Q: The target is a DUF4232 domain-containing protein from Streptomyces himalayensis.

Target sequence: MGLRAQTVTLTNCGKQPYRLNGYPSVRVLDENGKVMDGVKAVQGTDSIPMAPPEDAEPGPLILDPGESAQTNLVWRSGAQAGTYLRIAPAAGDEPVTVRVADPLDIGPEGELGATAWHMAEDETAPARPMTAAPTEGAAARR

Starting minibinder: MNKFELRELLKAALLAAKNNGYYPKISVNEDGRYSNRYDVKDDKIYIFEGDPYKELDEEDADTYTKEEAEELLKKLQ

Here is the predicted structure of the unmutated complex.
């Protein structure tokens, strides 16, 4: 029971369409703001044990004003405590650093899978089956 | 909120404000909670210090113009 997930939401608060494609660029920082060398972000969740095998197909999205896209970060729990996420919409974009509400408790393998960006929230439609075995992270899963 | 966190939030907010809202807001949500502690609205920058589990409440935020945020960021280097 050590599967964790964290949703990251990207919202177009501007007045023009925002183009988004593929996967986020992600790094995890410790409580001192240092990049955690023991943690590697990977594209998709295929290498995360017992994670649902779904990854949204990477591809271009257009966010009109007010729309959001999401990526899900997925990892096995452990003792590597992450305090901040340094995230960009894509590699090469300027990253921003945000504090997580609860520390990321990352396993010794140090892999953090990120799903491709997908349109957020107005989906009452079937979600990815990564929540097929809901655990301690399930409270906000609808 | 420590000095590093404030510096990073100001940088993120200025990025969004200087691009005329072209750079998106990034929010981290877990179980209906938010750790997003900045917003950009109506040419103002809001830095929320307090309950990270609530959306921005303008009454509780420190509010800056772009110029004020730039000046504060210089002081935090």
């Amino acid at each position: 029971m050590g599967l964790r997930a964290q949703t990251v939401t990207l919202t177009n608060c501007g007045k023009q369409p925002y183009r988004l494609n593929g996967y986020p660029s992600v790094r995890v920082l410790d409580e001192n703001g240092k990049v955690m060398d023991g943690v590697k972000a990977v594209q998709g969740t295929d290498s995360i044990p017992m994670a649902p095998p779904e990854d949204a197909e990477p591809g271009p999205l257009i966010l009109d004003p007010g729309e959001s896209a999401q990526t899900n970060l997925v990892w096995r729990s452990g003792a590597q405590a992450g305090t901040y996420l340094r995230i960009a919409p894509a590699a090469g974009d300027e990253p921003v650093t945000v504090r997580v509400a609860d520390p990321l408790d990352i396993g010794p393998e140090g892999e953090l899978g990120a799903t491709a960006w997908h349109m957020a929230e107005d989906e009452t439609a079937p979600a990815r089956p990564m929540t097929a075995a809901p655990t301690e992270g399930a409270a906000a899963r609808r | 909120m420590n000095k590093f966190e404030l510096r990073e939030l100001l940088k993120a907010a200025l990025l969004a404000a200087k691009n005329n809202g072209y750079y998106p807001k990034i929010s981290v949500n877990e179980d209906g909670r938010y750790s997003n502690r900045y917003d950009v609205k109506d040419d103002k920058i809001y830095i929320f210090e307090g309950d990270p589990y609530k959306e921005l409440d303008e009454e509780d935020a420190d509010t800056y113009t772009k110029e004020e945020a730039e000046e504060l960021l210089k002081k935090l280097q």

A: None of these binders was made or assayed, so all structures and outcomes are predictions.

Q: With the starting binder as the template, what does Y22F+P24A do?

A: It is predicted to be tolerated, with no real change, so the template stays. Binder loop residue Pro24 rests against target Leu10 and Tyr18, whereas Ala24 makes no lasting contact. Position 22 only grazes the target with either ring. The binder shifts and its Tyr23 leaves target Pro89, apparently at little cost.

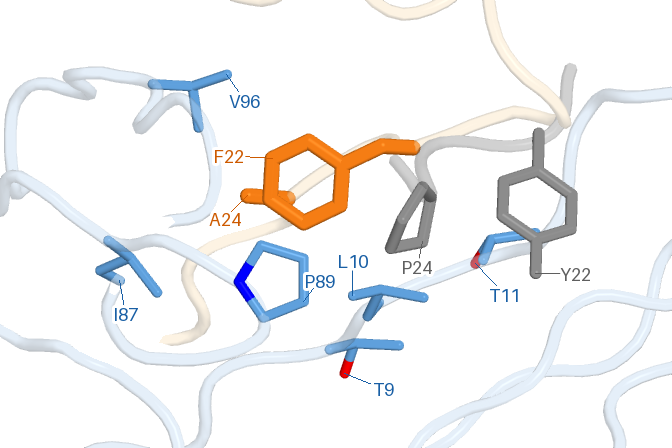
Y22F+P24A near target Leu10 and Pro89, with the old binder overlaid on the new pose, old side chains gray, new ones orange and target residues blue. In every panel, a dashed line is a polar contact in that particular model; the text goes by what most predictions agree on, which may be fewer bonds.

Q: What about E8A+E30L?

A: The calculation is indifferent, and the template stands. Ala8, in the binder's first helix, gives up glutamate's hydrogen bond to target Thr97. Loop residue Leu30 settles against target Gln6, Val98 and Val100, where Glu30 had only marginal contacts. These effects may cancel, although the binder also docks differently.

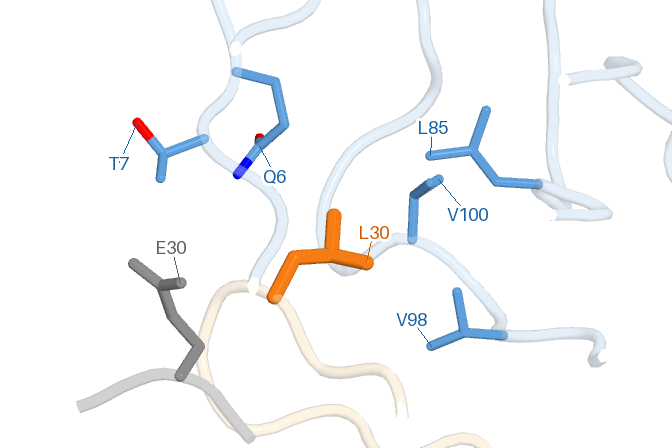
E30L with target Gln6, Val98 and Val100, the old binder overlaid on the new pose.

Q: And F4L+Y23H?

A: This candidate is disfavored by the calculation. Phe4, in the binder's first helix, lies against target Gly33, Tyr84 and Thr97, but leucine reaches only Tyr84. Binder His23 keeps tyrosine's hydrogen bond to the target Glu94 backbone but loses Pro89. Both smaller side chains cover less surface, so either could be responsible.

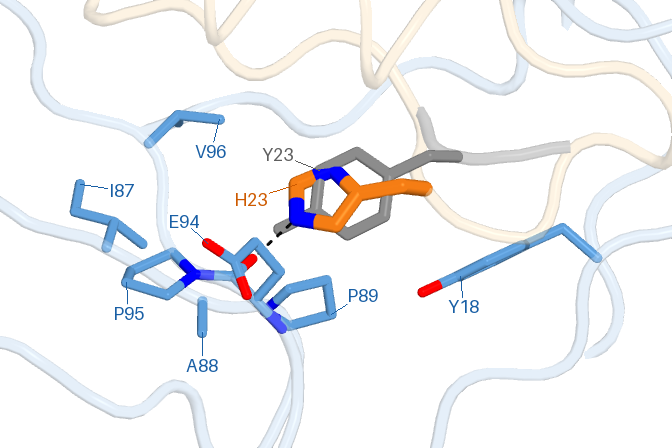
Y23H beside target Pro89 and Glu94.

Q: How does E5R+I26L fare?

A: It is a predicted loss. Binder Glu5 hydrogen-bonds to target Tyr84 and forms a salt bridge with Arg99; arginine instead puts like charges together. In the binder's first strand, Leu26 keeps isoleucine's contacts with target Ile87 and Val96 and adds Leu10. The pose shifts, and binder Tyr53 gains hydrogen bonds to target Ala101 and Asp102. Repulsion may outweigh these additions.

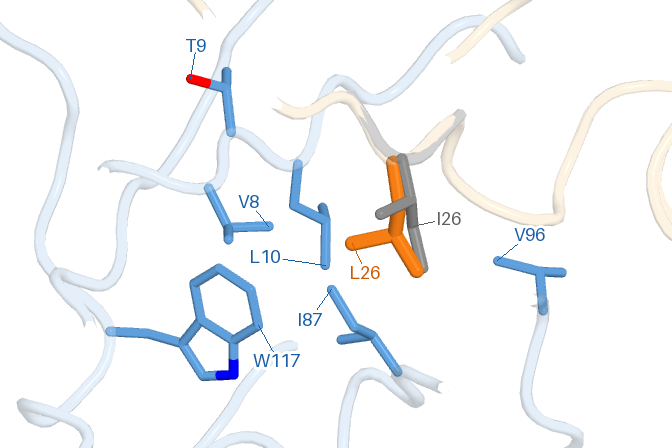
I26L among target Leu10, Ile87 and Val96.

Q: What happens with E8S+Y53W?

A: It is favored by the calculation and becomes the template. Binder Ser8 still touches target Thr97, without glutamate's hydrogen bond, and loop position 53 has no steady contact before or after. The pose shifts, but the contacts do not explain the gain.

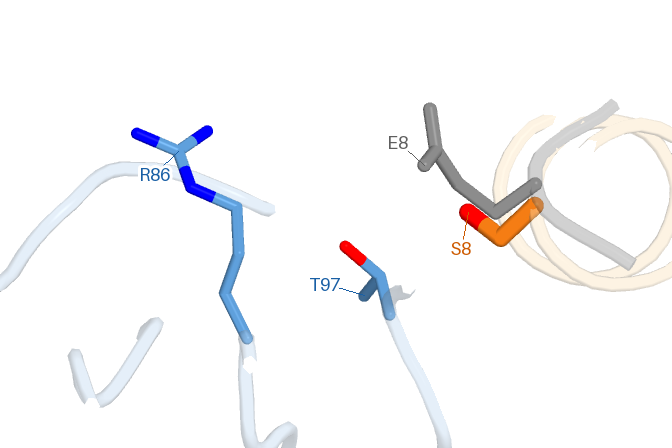
E8S near target Arg86 and Thr97.

Q: What does A16L+Y23F do on that template?

A: The pair is predicted to be advantageous and is carried forward. Lacking the hydroxyl, binder Phe23 loses the backbone hydrogen bond but lies against target Pro89 and Glu94. Helix position 16 makes no steady contact either way. As the binder shifts, its Asn2 gains a hydrogen bond to target Tyr84. Neither mutation can be credited alone.

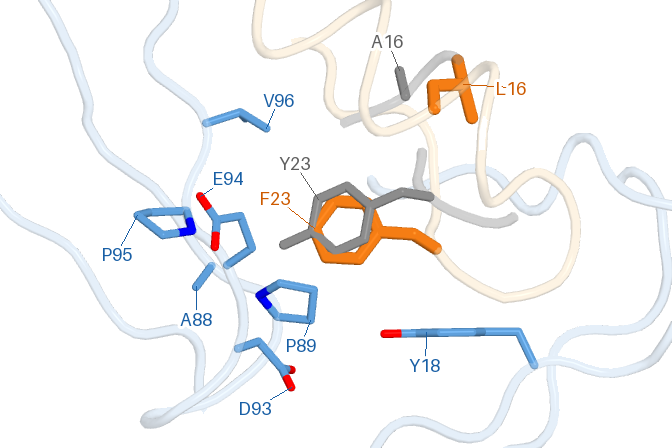
A16L+Y23F with target Pro89, Glu94 and Val96.

Q: And K25V+V28T?

A: This candidate is far less likely to bind, by the model. Binder Lys25 pairs backbone to backbone with target Thr11 and touches Cys13, whereas Val25 pairs with Thr9, suggesting a slipped strand. Binder Val28 sits against target Gln6 and Val98, while the more polar threonine only brushes the surface. Other contacts are traded as the pose shifts.

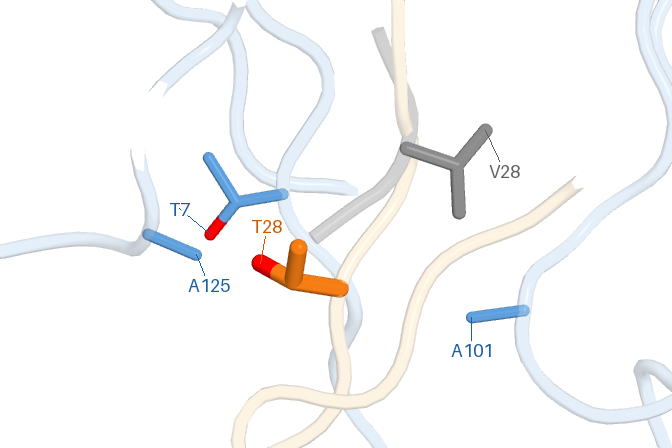
V28T near target Thr7 and Ala101, the old binder overlaid on the new pose.

Q: How about K25G+D51W?

A: A large predicted loss follows. Binder Gly25 keeps the backbone bond to target Thr11 but loses Cys13, and glycine's flexibility may loosen the strand. Loop residue Trp51 reaches target Arg99, which aspartate did not, but binder Phe23 and Pro24 both move off target Pro89.

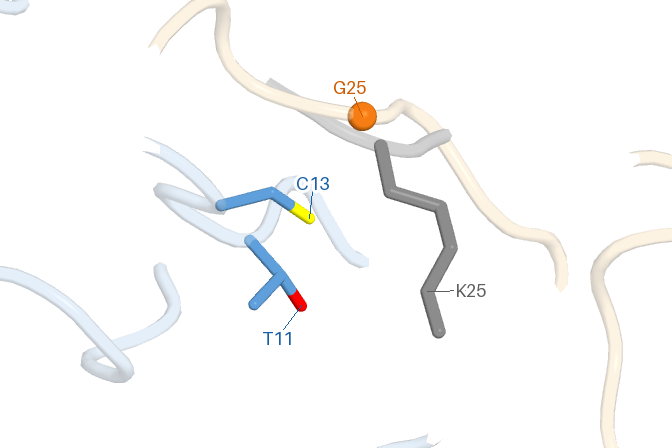
K25G beside target Thr11 and Cys13.

Q: What comes of E5Q+E30D?

A: It is predicted to be tolerated, without displacing the template. Binder Gln5 loses the salt bridge but stays against target Tyr84 and Arg99, suggesting that the charge is dispensable. Either acid at binder position 30 sits near the like charge of target Asp102.

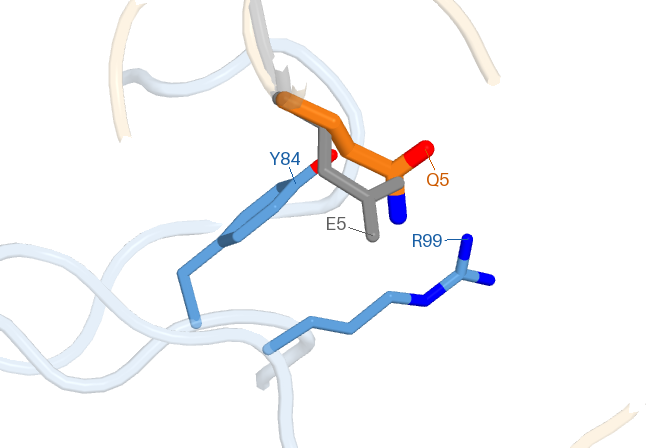
E5Q with target Tyr84 and Arg99.

Q: And S27Y+P52Q?

A: The calculation strongly disfavors it. In the template, Ser27 pairs with the backbone of target Thr9, and loop residue Pro52 grazes target Ala101. The candidate cannot be placed reliably, so its contacts are unknown. A bulky ring might crowd the paired strands, or losing proline might relax the loop.

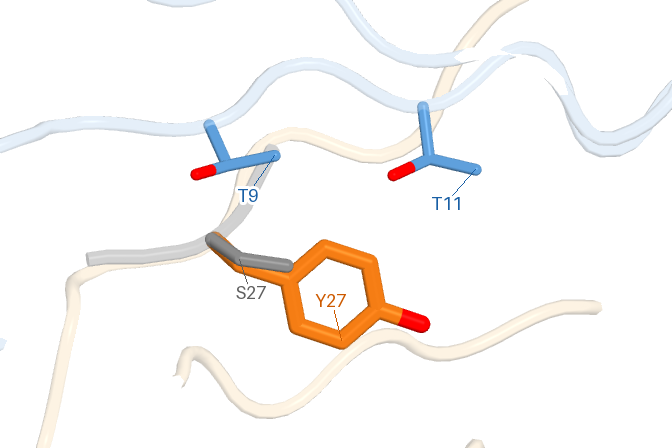
S27Y near target Thr9 and Thr11.

Q: What does F4I+D51E give?

A: It is predicted to be severely damaging. In this template, Phe4 spans target Leu29, Gly33, Tyr84 and Thr97, while isoleucine, in a shifted pose, meets only Asn32 and Tyr84. Neither acid at binder position 51 makes steady contact, so the missing ring is the likelier cause.

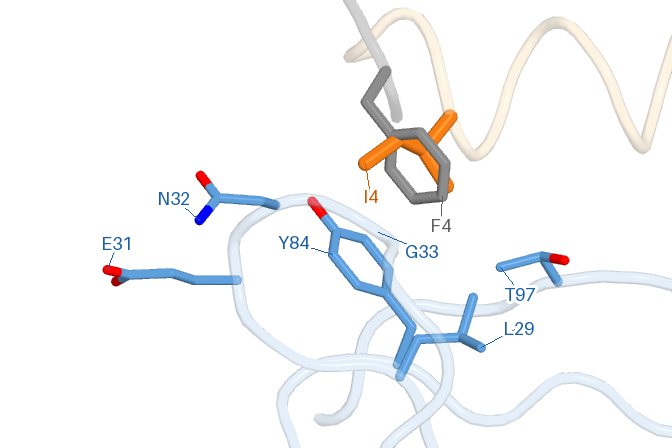
F4I among target Leu29, Asn32, Tyr84 and Thr97.

Q: How does E5D+P52R compare?

A: By the model, it is much less likely to bind. No reliable arrangement emerges to compare with binder Glu5's contacts to target Tyr84 and Arg99. Aspartate keeps the charge but may be too short. However, binder Pro52 is replaced again, which could equally be the cause.

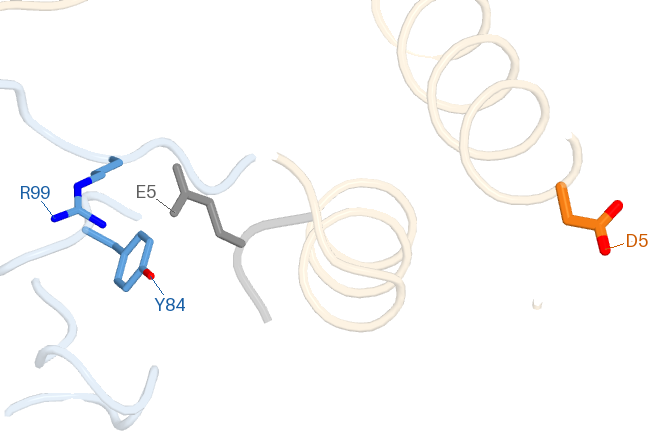
E5D near target Tyr84 and Arg99, the candidate overlaid on the template's pose.

Q: What about F23Y+N36P?

A: This is a predicted gain, and it becomes the template. Restored binder Tyr23 keeps contact with target Pro89 and Glu94, adds Val96 and recovers the hydrogen bond to the Glu94 backbone. Loop residue Pro36 leans on target Arg99, where asparagine had no steady partner, and binder Arg33 now nestles against target Asp102. Both the hydroxyl and a stiffer loop may help.

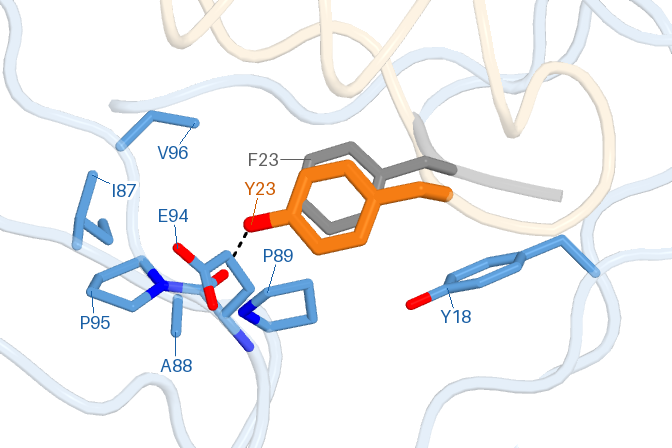
F23Y beside target Pro89, Glu94 and Val96.

Q: And F4Q+D31Q?

A: It is heavily disfavored by the calculation. Binder Gln4 retains only target Tyr84 from phenylalanine's patch, and loop position 31 has no steady contact either way. The binder shifts, and its Asn20 loses hydrogen bonds to the backbone of target Cys13 and Gly14. Once more, the broad ring seems important.

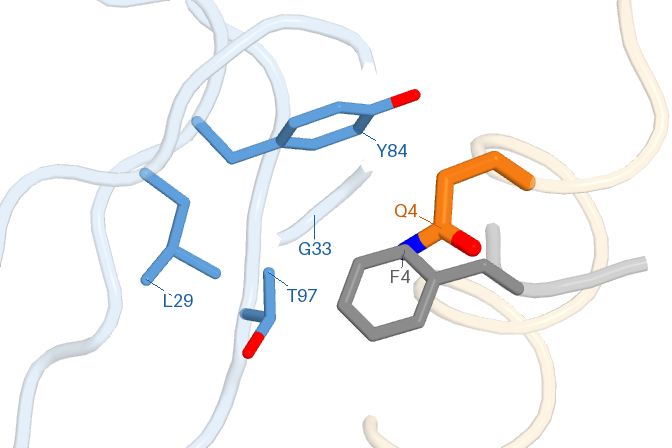
F4Q with target Leu29, Gly33, Tyr84 and Thr97.

Q: What happens with V28Q+D31K?

A: The predicted loss is large. Binder Val28 fits against target Val8 and Val98, whereas glutamine skims many residues without settling. Binder Lys31 finds no lasting partner, and Asn20 again loses its bonds as the pose shifts. As with threonine, a polar group at position 28 probably suits this nonpolar spot poorly.

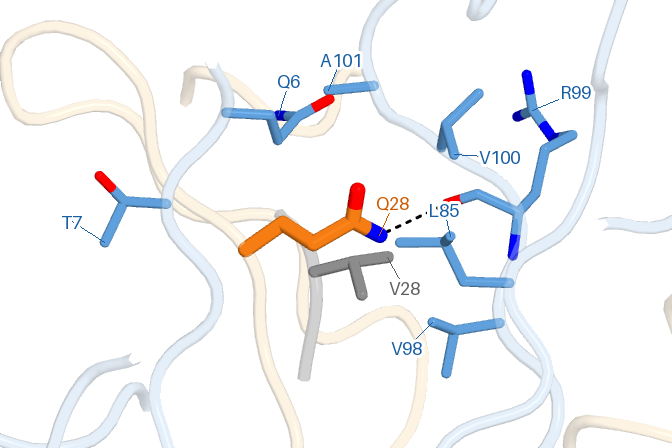
V28Q near target Leu85, Val98 and Val100.

Q: How does E30I+R33M fare?

A: It is predicted to be highly damaging. Binder Ile30 gains packing against target Gln6, Val8, Leu85, Val98 and Val100, but Met33 loses arginine's salt bridge to target Asp102 and its contact with Ala101. The binder docks differently. Since leucine at position 30 was tolerated earlier, losing the arginine is the more plausible cause.

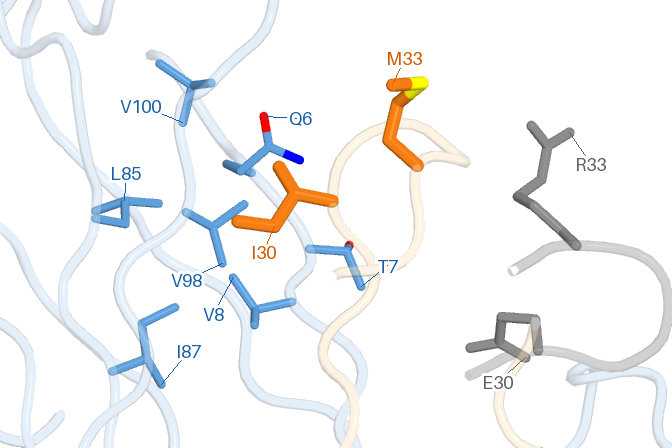
E30I+R33M with target Val8, Leu85 and Val98, the old binder overlaid on the new pose.

Q: Which design comes out best overall?

A: The template carrying E8S+A16L+N36P+Y53W, with Tyr23 restored. By the model, it is far more likely to bind than the start, and its interface is confidently predicted.

Final sequence: MNKFELRSLLKAALLLAKNNGYYPKISVNEDGRYSPRYDVKDDKIYIFEGDPWKELDEEDADTYTKEEAEELLKKLQ

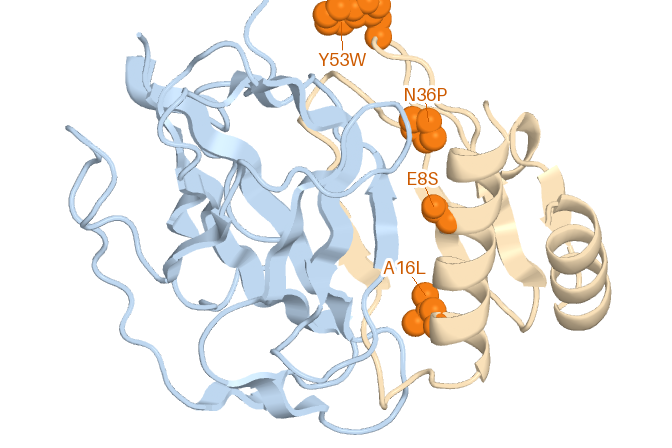
The final complex, with the target pale blue, the binder pale orange and side chains that differ from the start as orange spheres.

Q: What does this target want from a binder?

A: The predictions favor a binder strand that pairs with the target's own: Lys25 and Ser27 bond to the backbone of target Thr11 and Thr9, while nonpolar Ile26 and Val28 cover target Leu10, Ile87, Val96, Val8 and Val98. On the binder's helix, they favor aromatic Phe4 across the target Tyr84 patch, with glutamate or glutamine at position 5 reaching target Arg99. In the binder's loops, they favor Tyr23 against target Pro89 and Glu94, Arg33 paired with target Asp102, and Pro36 beside target Arg99.

They disfavor candidates that remove the ring at binder position 4, put arginine or aspartate at 5, place valine or glycine at 25, add bulk at 27, make 28 polar, or replace Arg33 or Pro52. Because every mutation comes paired with another, these preferences for single positions remain inferences.